A helical surface that mixes long, charged side chains with small alanines sets a binder two chemical tasks at once. It has to cover shallow nonpolar patches, and it has to compensate any charged group that it strips of water. The target here, small ribosomal subunit protein bS20 from Actinomycetes, presented such a surface to an antibody Fv. All structures were computed rather than measured, so each effect on binding should be read as a prediction drawn from them.

Target sequence: MANIKSQQKRNKTNERARLRNKSVKSSLRTAVRAFREAAHAGDKEKAAELLVSTNRKLDKAASKGVIHKNQAANKKSALAQALNKL

Starting binder: VH: EVQLQQSGPGLVKPSQTLSLTCAISGDSVSSSLSRWNWIRQSPSRGLEWLGRTYYVKKWRNDYAVSVKSRITINPDTSKNQFSLQLNSVTPEDTAVYYCARELVIFEGDTLVFRMDVWGQGTMVTVSS VL: QAVVTQPASVSGSPGQSITISCTGTSSDVGIFDDVSWYQQHPGKAPKLIIYEGSKRPSGISYRFSGSKSGNTASLTISGLQAEDEANYYCSSRDGPISFGGGTKVTVL

Binder residues are marked HC (heavy chain) or LC (light chain), and unmarked residues belong to the target. Numbering runs sequentially along each chain and follows no antibody scheme.

In the starting model, CDR-H3 supplied much of the interface. HC Phe106 lay against Arg36 and Ala82, HC Asp109 paired with Arg36 and Lys75, HC Leu111 touched Ala82 and Leu86, and the backbone of HC Val104 hydrogen-bonded to His40. From the other heavy-chain loops, HC Leu33 met His40 and HC Val56 met Ala41. HC Phe113, LC Asp34 and LC Glu52 gathered around Lys85. Each variant was made from, and compared with, the current lead, which at first was this design.

Given HC D109Q, the binder was predicted to bind the target worse. The aspartate in CDR-H3 had formed salt bridges with Arg36 and Lys75, whereas the glutamine variant could not be placed reliably on the target. An amide can hydrogen-bond but carries no charge, so the likely cost was the lost attraction to those basic side chains.

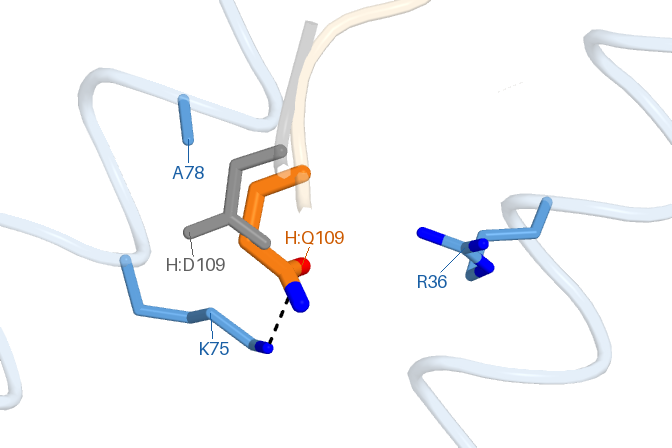
HC D109Q beside target Arg36, Lys75 and Ala78, with the old side chain in gray, the new one in orange and target residues in blue. Only one of the repeated predictions is pictured each time, with dashes for its possible hydrogen bonds; some don't hold up in repeat predictions, and the text doesn't count them.

Carrying HC T110N, the binder was expected to attach about as firmly as before. The threonine, next along CDR-H3, had only grazed Lys85, and asparagine made a hydrogen bond to it. An exposed hydrogen bond often just replaces one to water, which may explain the lack of gain. The mutation was not kept.

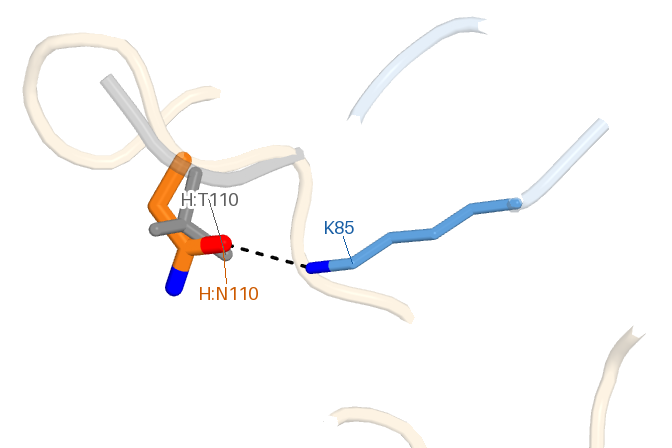
HC T110N beside target Lys85.

The HC D109S mutation was predicted to reduce affinity. With serine in place of the aspartate that bridged Arg36 and Lys75, no dependable binding arrangement emerged. A longer and a shorter neutral residue had now both fallen short, suggesting that polarity alone could not stand in for the charge.

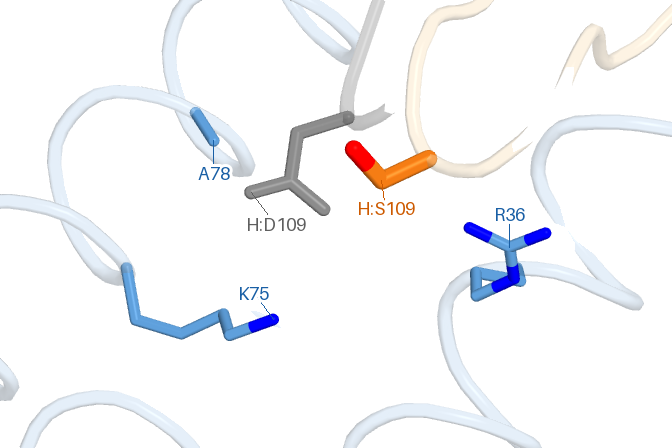
HC D109S with target Arg36, Lys75 and Ala78.

When HC T110D was made, predicted binding was poorer. Threonine's faint contact with Lys85 gave way to a complex too uncertain to interpret. An acid near a lysine can look attractive, but LC Glu52 already paired with Lys85, and another carboxylate right beside HC Asp109 may have brought repulsion or disturbed the loop.

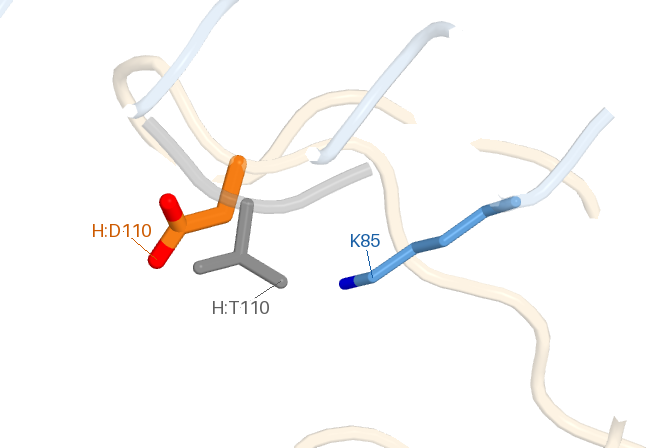
HC T110D near target Lys85.

The LC D34S variant was predicted to bind more avidly than the current lead, and it took that place. In CDR-L1, aspartate had rested against Lys85 without forming a salt bridge, and serine only brushed it. Reduced contact does not itself explain a gain. Possibly the mutation removed a carboxylate that was costly to desolvate and redundant with LC Glu52.

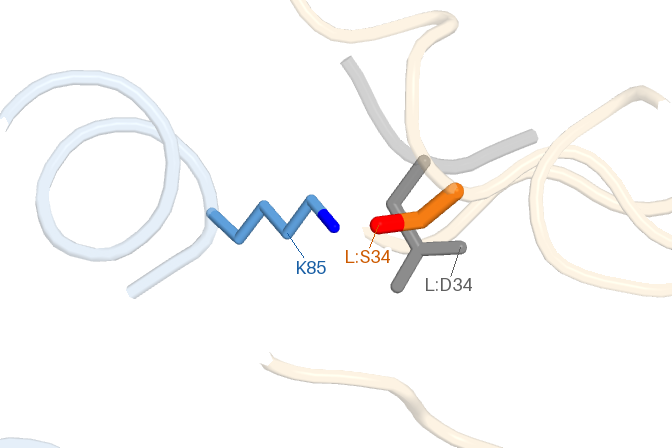
LC D34S next to target Lys85.

Once HC R35I was introduced, the modelled binder held the target far more loosely. This CDR-H1 arginine had donated a hydrogen bond to the backbone of His40, and the isoleucine variant had no trustworthy placement. Backbone carbonyls near the end of a helix often need a donor, which a short hydrocarbon side chain cannot supply.

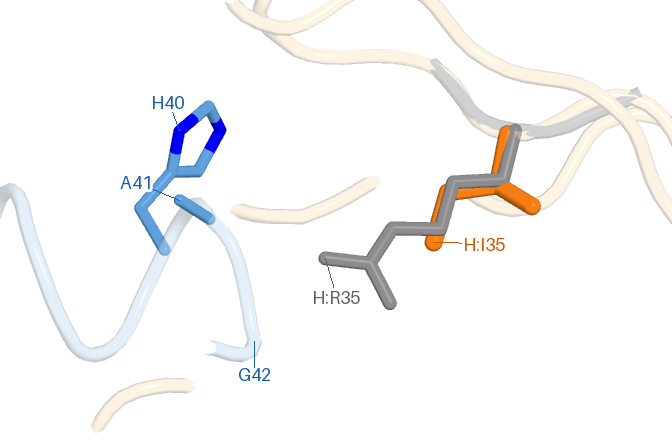
HC R35I, laid onto the earlier design's pose, with target His40, Ala41 and Gly42.

With HC V56Y, the binder was predicted to bind better. Valine in CDR-H2 had reached only Ala41, while the tyrosine ring covered His40 as well. Nearby, HC Tyr54 gained a hydrogen bond to the Ala41 backbone and HC Lys57 a salt bridge with Glu37. Farther off, LC Ser34 settled against Lys85. In exchange, HC Leu33 lost its packing on His40, as did HC Phe106 on Ala82. The broader side chain seemed to seat the whole of CDR-H2 better, and the mutation joined LC D34S in the current lead.

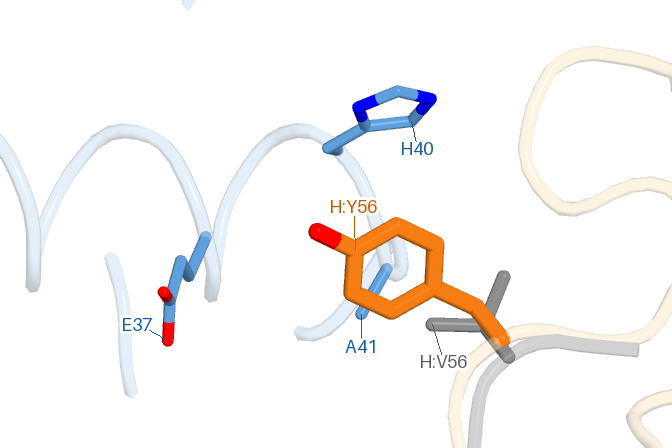
HC V56Y with target Glu37, His40 and Ala41.

Carrying HC F113Q, the binder was expected to attach much less firmly. The CDR-H3 phenylalanine had lain against Lys85, but glutamine hardly reached Lys85 or Leu86. LC Arg93 and LC Gly95 also lost their hydrogen bonds to the Lys85 backbone. New packing by HC Phe106 on Ala39 and Ala82, and by HC Asp109 on Ala78, did not compensate. Most of a lysine side chain is hydrocarbon, and the ring probably held that stretch in position for the light chain.

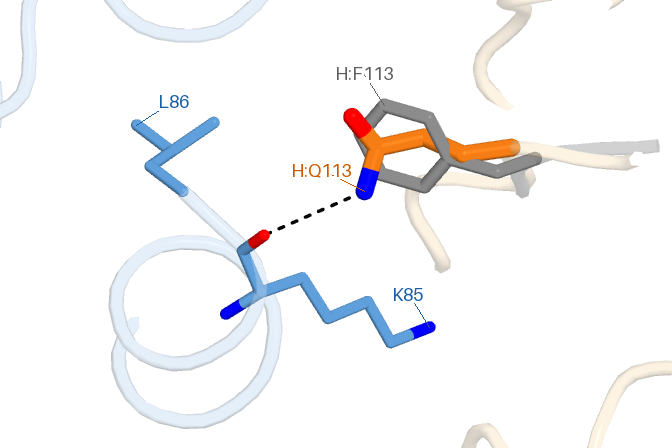
HC F113Q beside target Lys85 and Leu86.

The LC R93L mutation was predicted to be strongly affinity-reducing. From CDR-L3, the arginine had hydrogen-bonded to the backbone of Lys85, and with leucine the model settled on no convincing complex. Leucine has no side-chain donor, so the result fitted the idea that this end of the target needed holding by its main chain too.

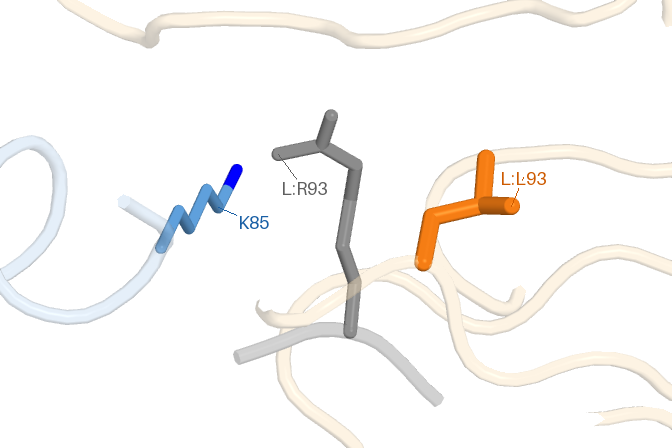
LC R93L near target Lys85.

When HC F106L was made, computed binding was far poorer. In the current lead this CDR-H3 ring rested on Arg36, while the leucine variant's position on the target was unresolved. An aromatic face can lie along an arginine and attract its positive charge. Leucine kept the hydrophobic character but presumably lacked the flat surface and reach.

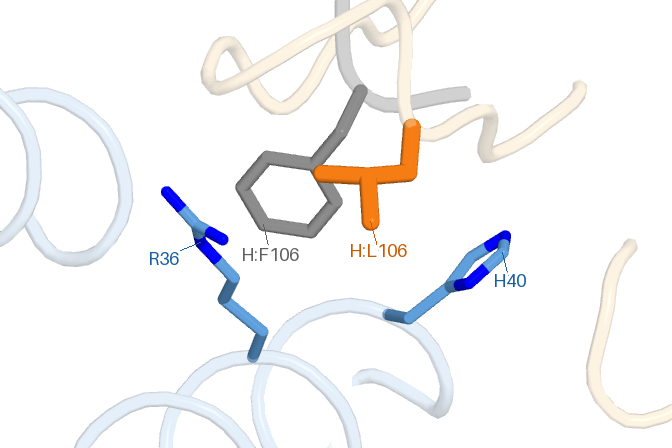
HC F106L with target Arg36 and His40.

The HC Y56R variant was expected to bind less avidly than the current lead. Arginine still touched Ala41, but it traded the ring's packing on His40 for a hydrogen bond to that residue's backbone, and the binder shifted. HC Phe106 gained contact with Ala39 and Ala82, while the links from HC Arg35 to His40, HC Tyr54 to Ala41 and HC Lys57 to Glu37 all broke. The new arginine may have competed with HC Arg35 for the same stretch of backbone.

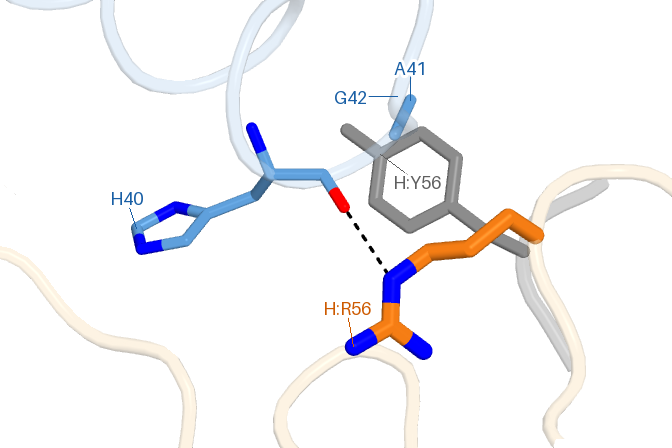
HC Y56R, with the old binder laid onto the new pose, near target His40, Ala41 and Gly42.

Once HC L111Y was introduced, the predicted grip was much looser. In the current lead, this CDR-H3 leucine nestled against Ala39 and Ala82 while its backbone hydrogen-bonded to Lys85. The tyrosine variant gave no reliable structure of the complex. A longer, rigid side chain with a polar tip plausibly did not fit the space by the alanines.

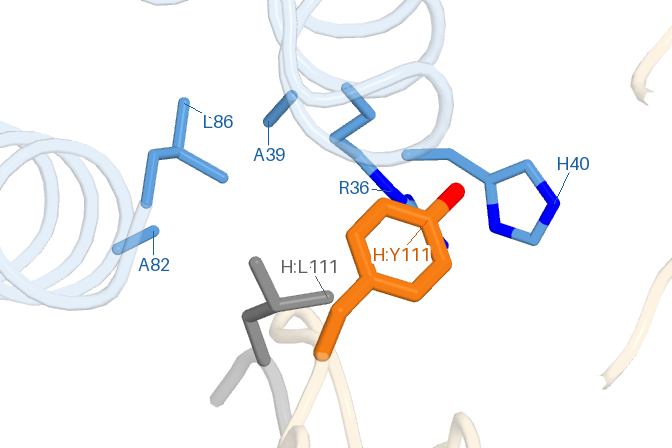
HC L111Y among target Arg36, Ala39, His40, Ala82 and Leu86.

Given HC R35T, the binder was predicted to bind far worse. As with isoleucine, replacing the arginine that bonded to the His40 backbone left the docking uncertain. Threonine can donate a hydrogen bond, so the two variants together suggested that arginine's length, and perhaps its charge, mattered here.

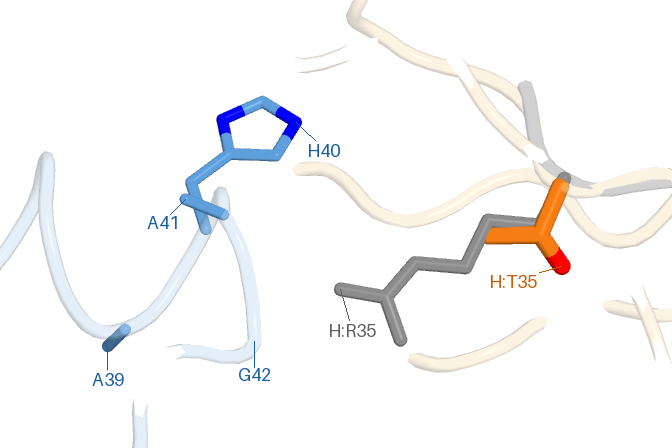
HC R35T, laid onto the earlier design's pose, with target Ala39, His40, Ala41 and Gly42.

Carrying HC F106W, the binder was expected to attach more firmly. Tryptophan kept phenylalanine's contact with Arg36 and extended to Ala82. HC Asp109 gained packing on Ala78 and gave up its salt bridge with Arg36, though it still paired with Lys75. Leucine, phenylalanine and tryptophan thus formed a rising series, consistent with a need for a broad aromatic surface spanning Arg36 and Ala82. This variant became the current lead.

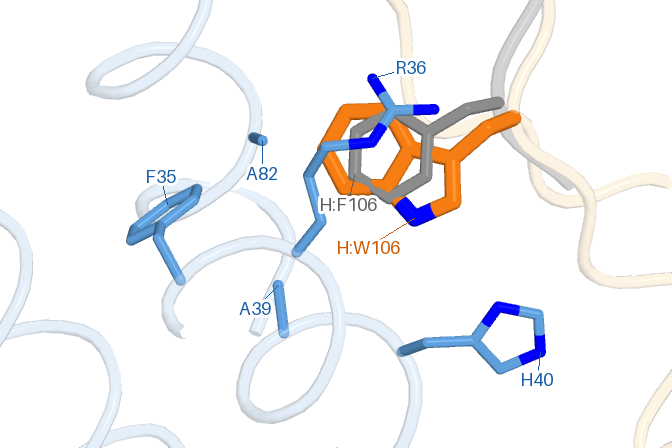
HC F106W among target Phe35, Arg36, Ala39, His40 and Ala82.

The HC Y56W mutation was predicted to lower affinity. By now the CDR-H2 tyrosine was hydrogen-bonding to Glu37 as well as covering His40 and Ala41. Tryptophan lay against the same residues but made no such bond. Extra ring area apparently could not repay the loss of a well-placed hydroxyl, and tyrosine stayed.

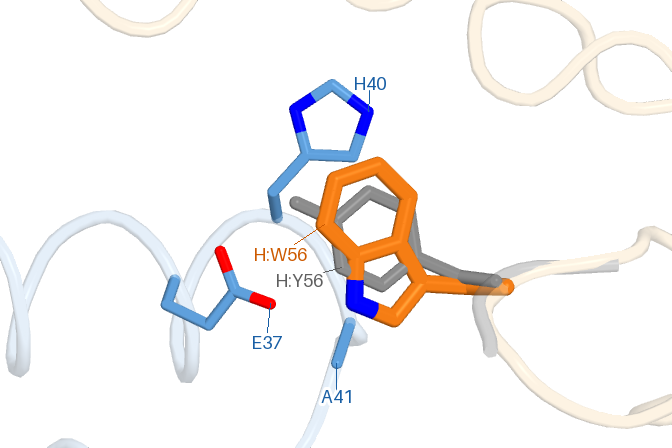
HC Y56W with target Glu37, His40 and Ala41.

When HC L33N was made, predicted binding was comparable. Leucine in CDR-H1 had been only skimming His40, and asparagine formed a hydrogen bond with it. As at HC Thr110, the added bond may merely have balanced the cost of shedding water. The current lead was unchanged.

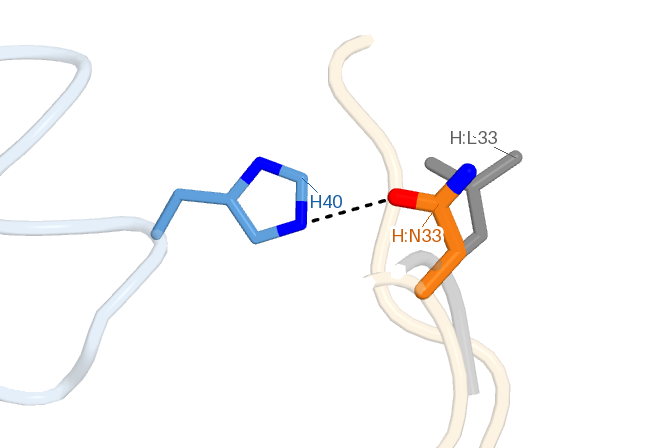
HC L33N beside target His40.

The LC P96D variant was expected to bind about as well as the current lead. Neither proline nor aspartate made lasting contact with the target from this CDR-L3 position, which probably explained why so different a side chain was tolerated. It was not carried forward.

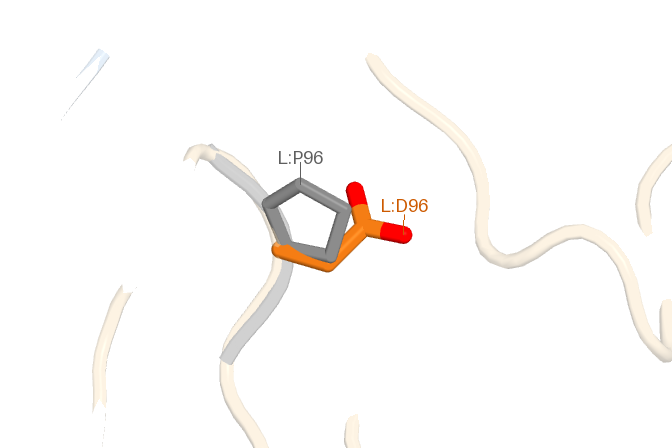
LC P96D, with no target residue close enough to be drawn.

Once LC G95A was introduced, the modelled binder held the target much as before. The CDR-L3 glycine had made main-chain hydrogen bonds with the backbones of Lys85 and Leu86, whereas alanine kept no consistent contact. HC Asp109 meanwhile regained its salt bridge with Arg36. Either the changes offset each other or the glycine's bonds contributed little. The mutation was left out.

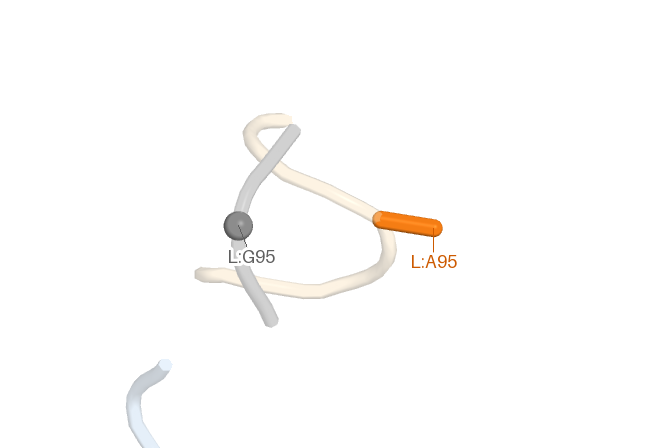
LC G95A, with the old binder laid onto the new pose and no target residue near enough to be drawn.

The best design overall carried LC D34S, HC V56Y and HC F106W. It was predicted to bind far better than the starting design, and its interface was modelled with confidence.

Final binder: VH: EVQLQQSGPGLVKPSQTLSLTCAISGDSVSSSLSRWNWIRQSPSRGLEWLGRTYYYKKWRNDYAVSVKSRITINPDTSKNQFSLQLNSVTPEDTAVYYCARELVIWEGDTLVFRMDVWGQGTMVTVSS VL: QAVVTQPASVSGSPGQSITISCTGTSSDVGIFDSVSWYQQHPGKAPKLIIYEGSKRPSGISYRFSGSKSGNTASLTISGLQAEDEANYYCSSRDGPISFGGGTKVTVL

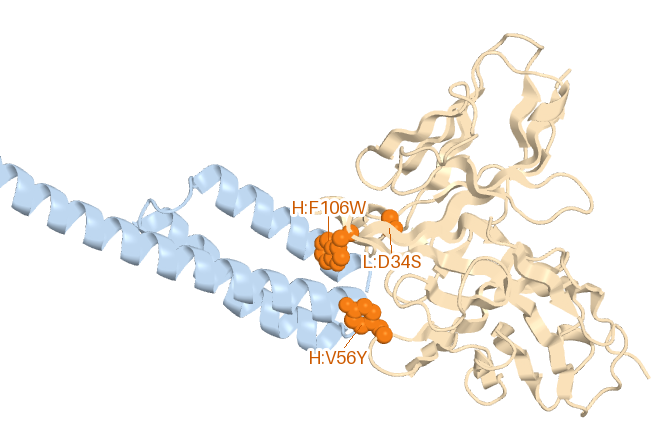
The whole final complex, with the target in pale blue, the binder in pale orange and the side chains that differ from the start as orange spheres.

Taken together, the predictions favored a binder that held both the helix end around His40 and the target's tail around Lys85, with CDR-H3 reaching between them. Around His40, they favored a long donor, HC Arg35, for the target backbone, and HC Tyr56, whose ring covered His40 and Ala41 while its hydroxyl met Glu37. In CDR-H3, they favored a large aromatic at HC 106 against Arg36 and Ala82, a negative charge at HC 109 for Lys75, and a moderately sized aliphatic residue at HC 111. Lys85 was best served by a ring at HC 113, an arginine at LC 93 for its backbone, and a small neutral residue at LC 34, alongside a salt bridge from LC Glu52 that was never varied.

The predictions argued against neutralizing HC Asp109, replacing either backbone-binding arginine with a shorter residue, removing the rings at HC 56, 106 or 113, or placing acids at HC 110 or LC 34. Added bulk depended on the position, since tryptophan suited HC 106 but not HC 56, and tyrosine suited HC 56 but not HC 111. New hydrogen bonds from lightly engaged positions, HC 33 and HC 110, brought no expected gain.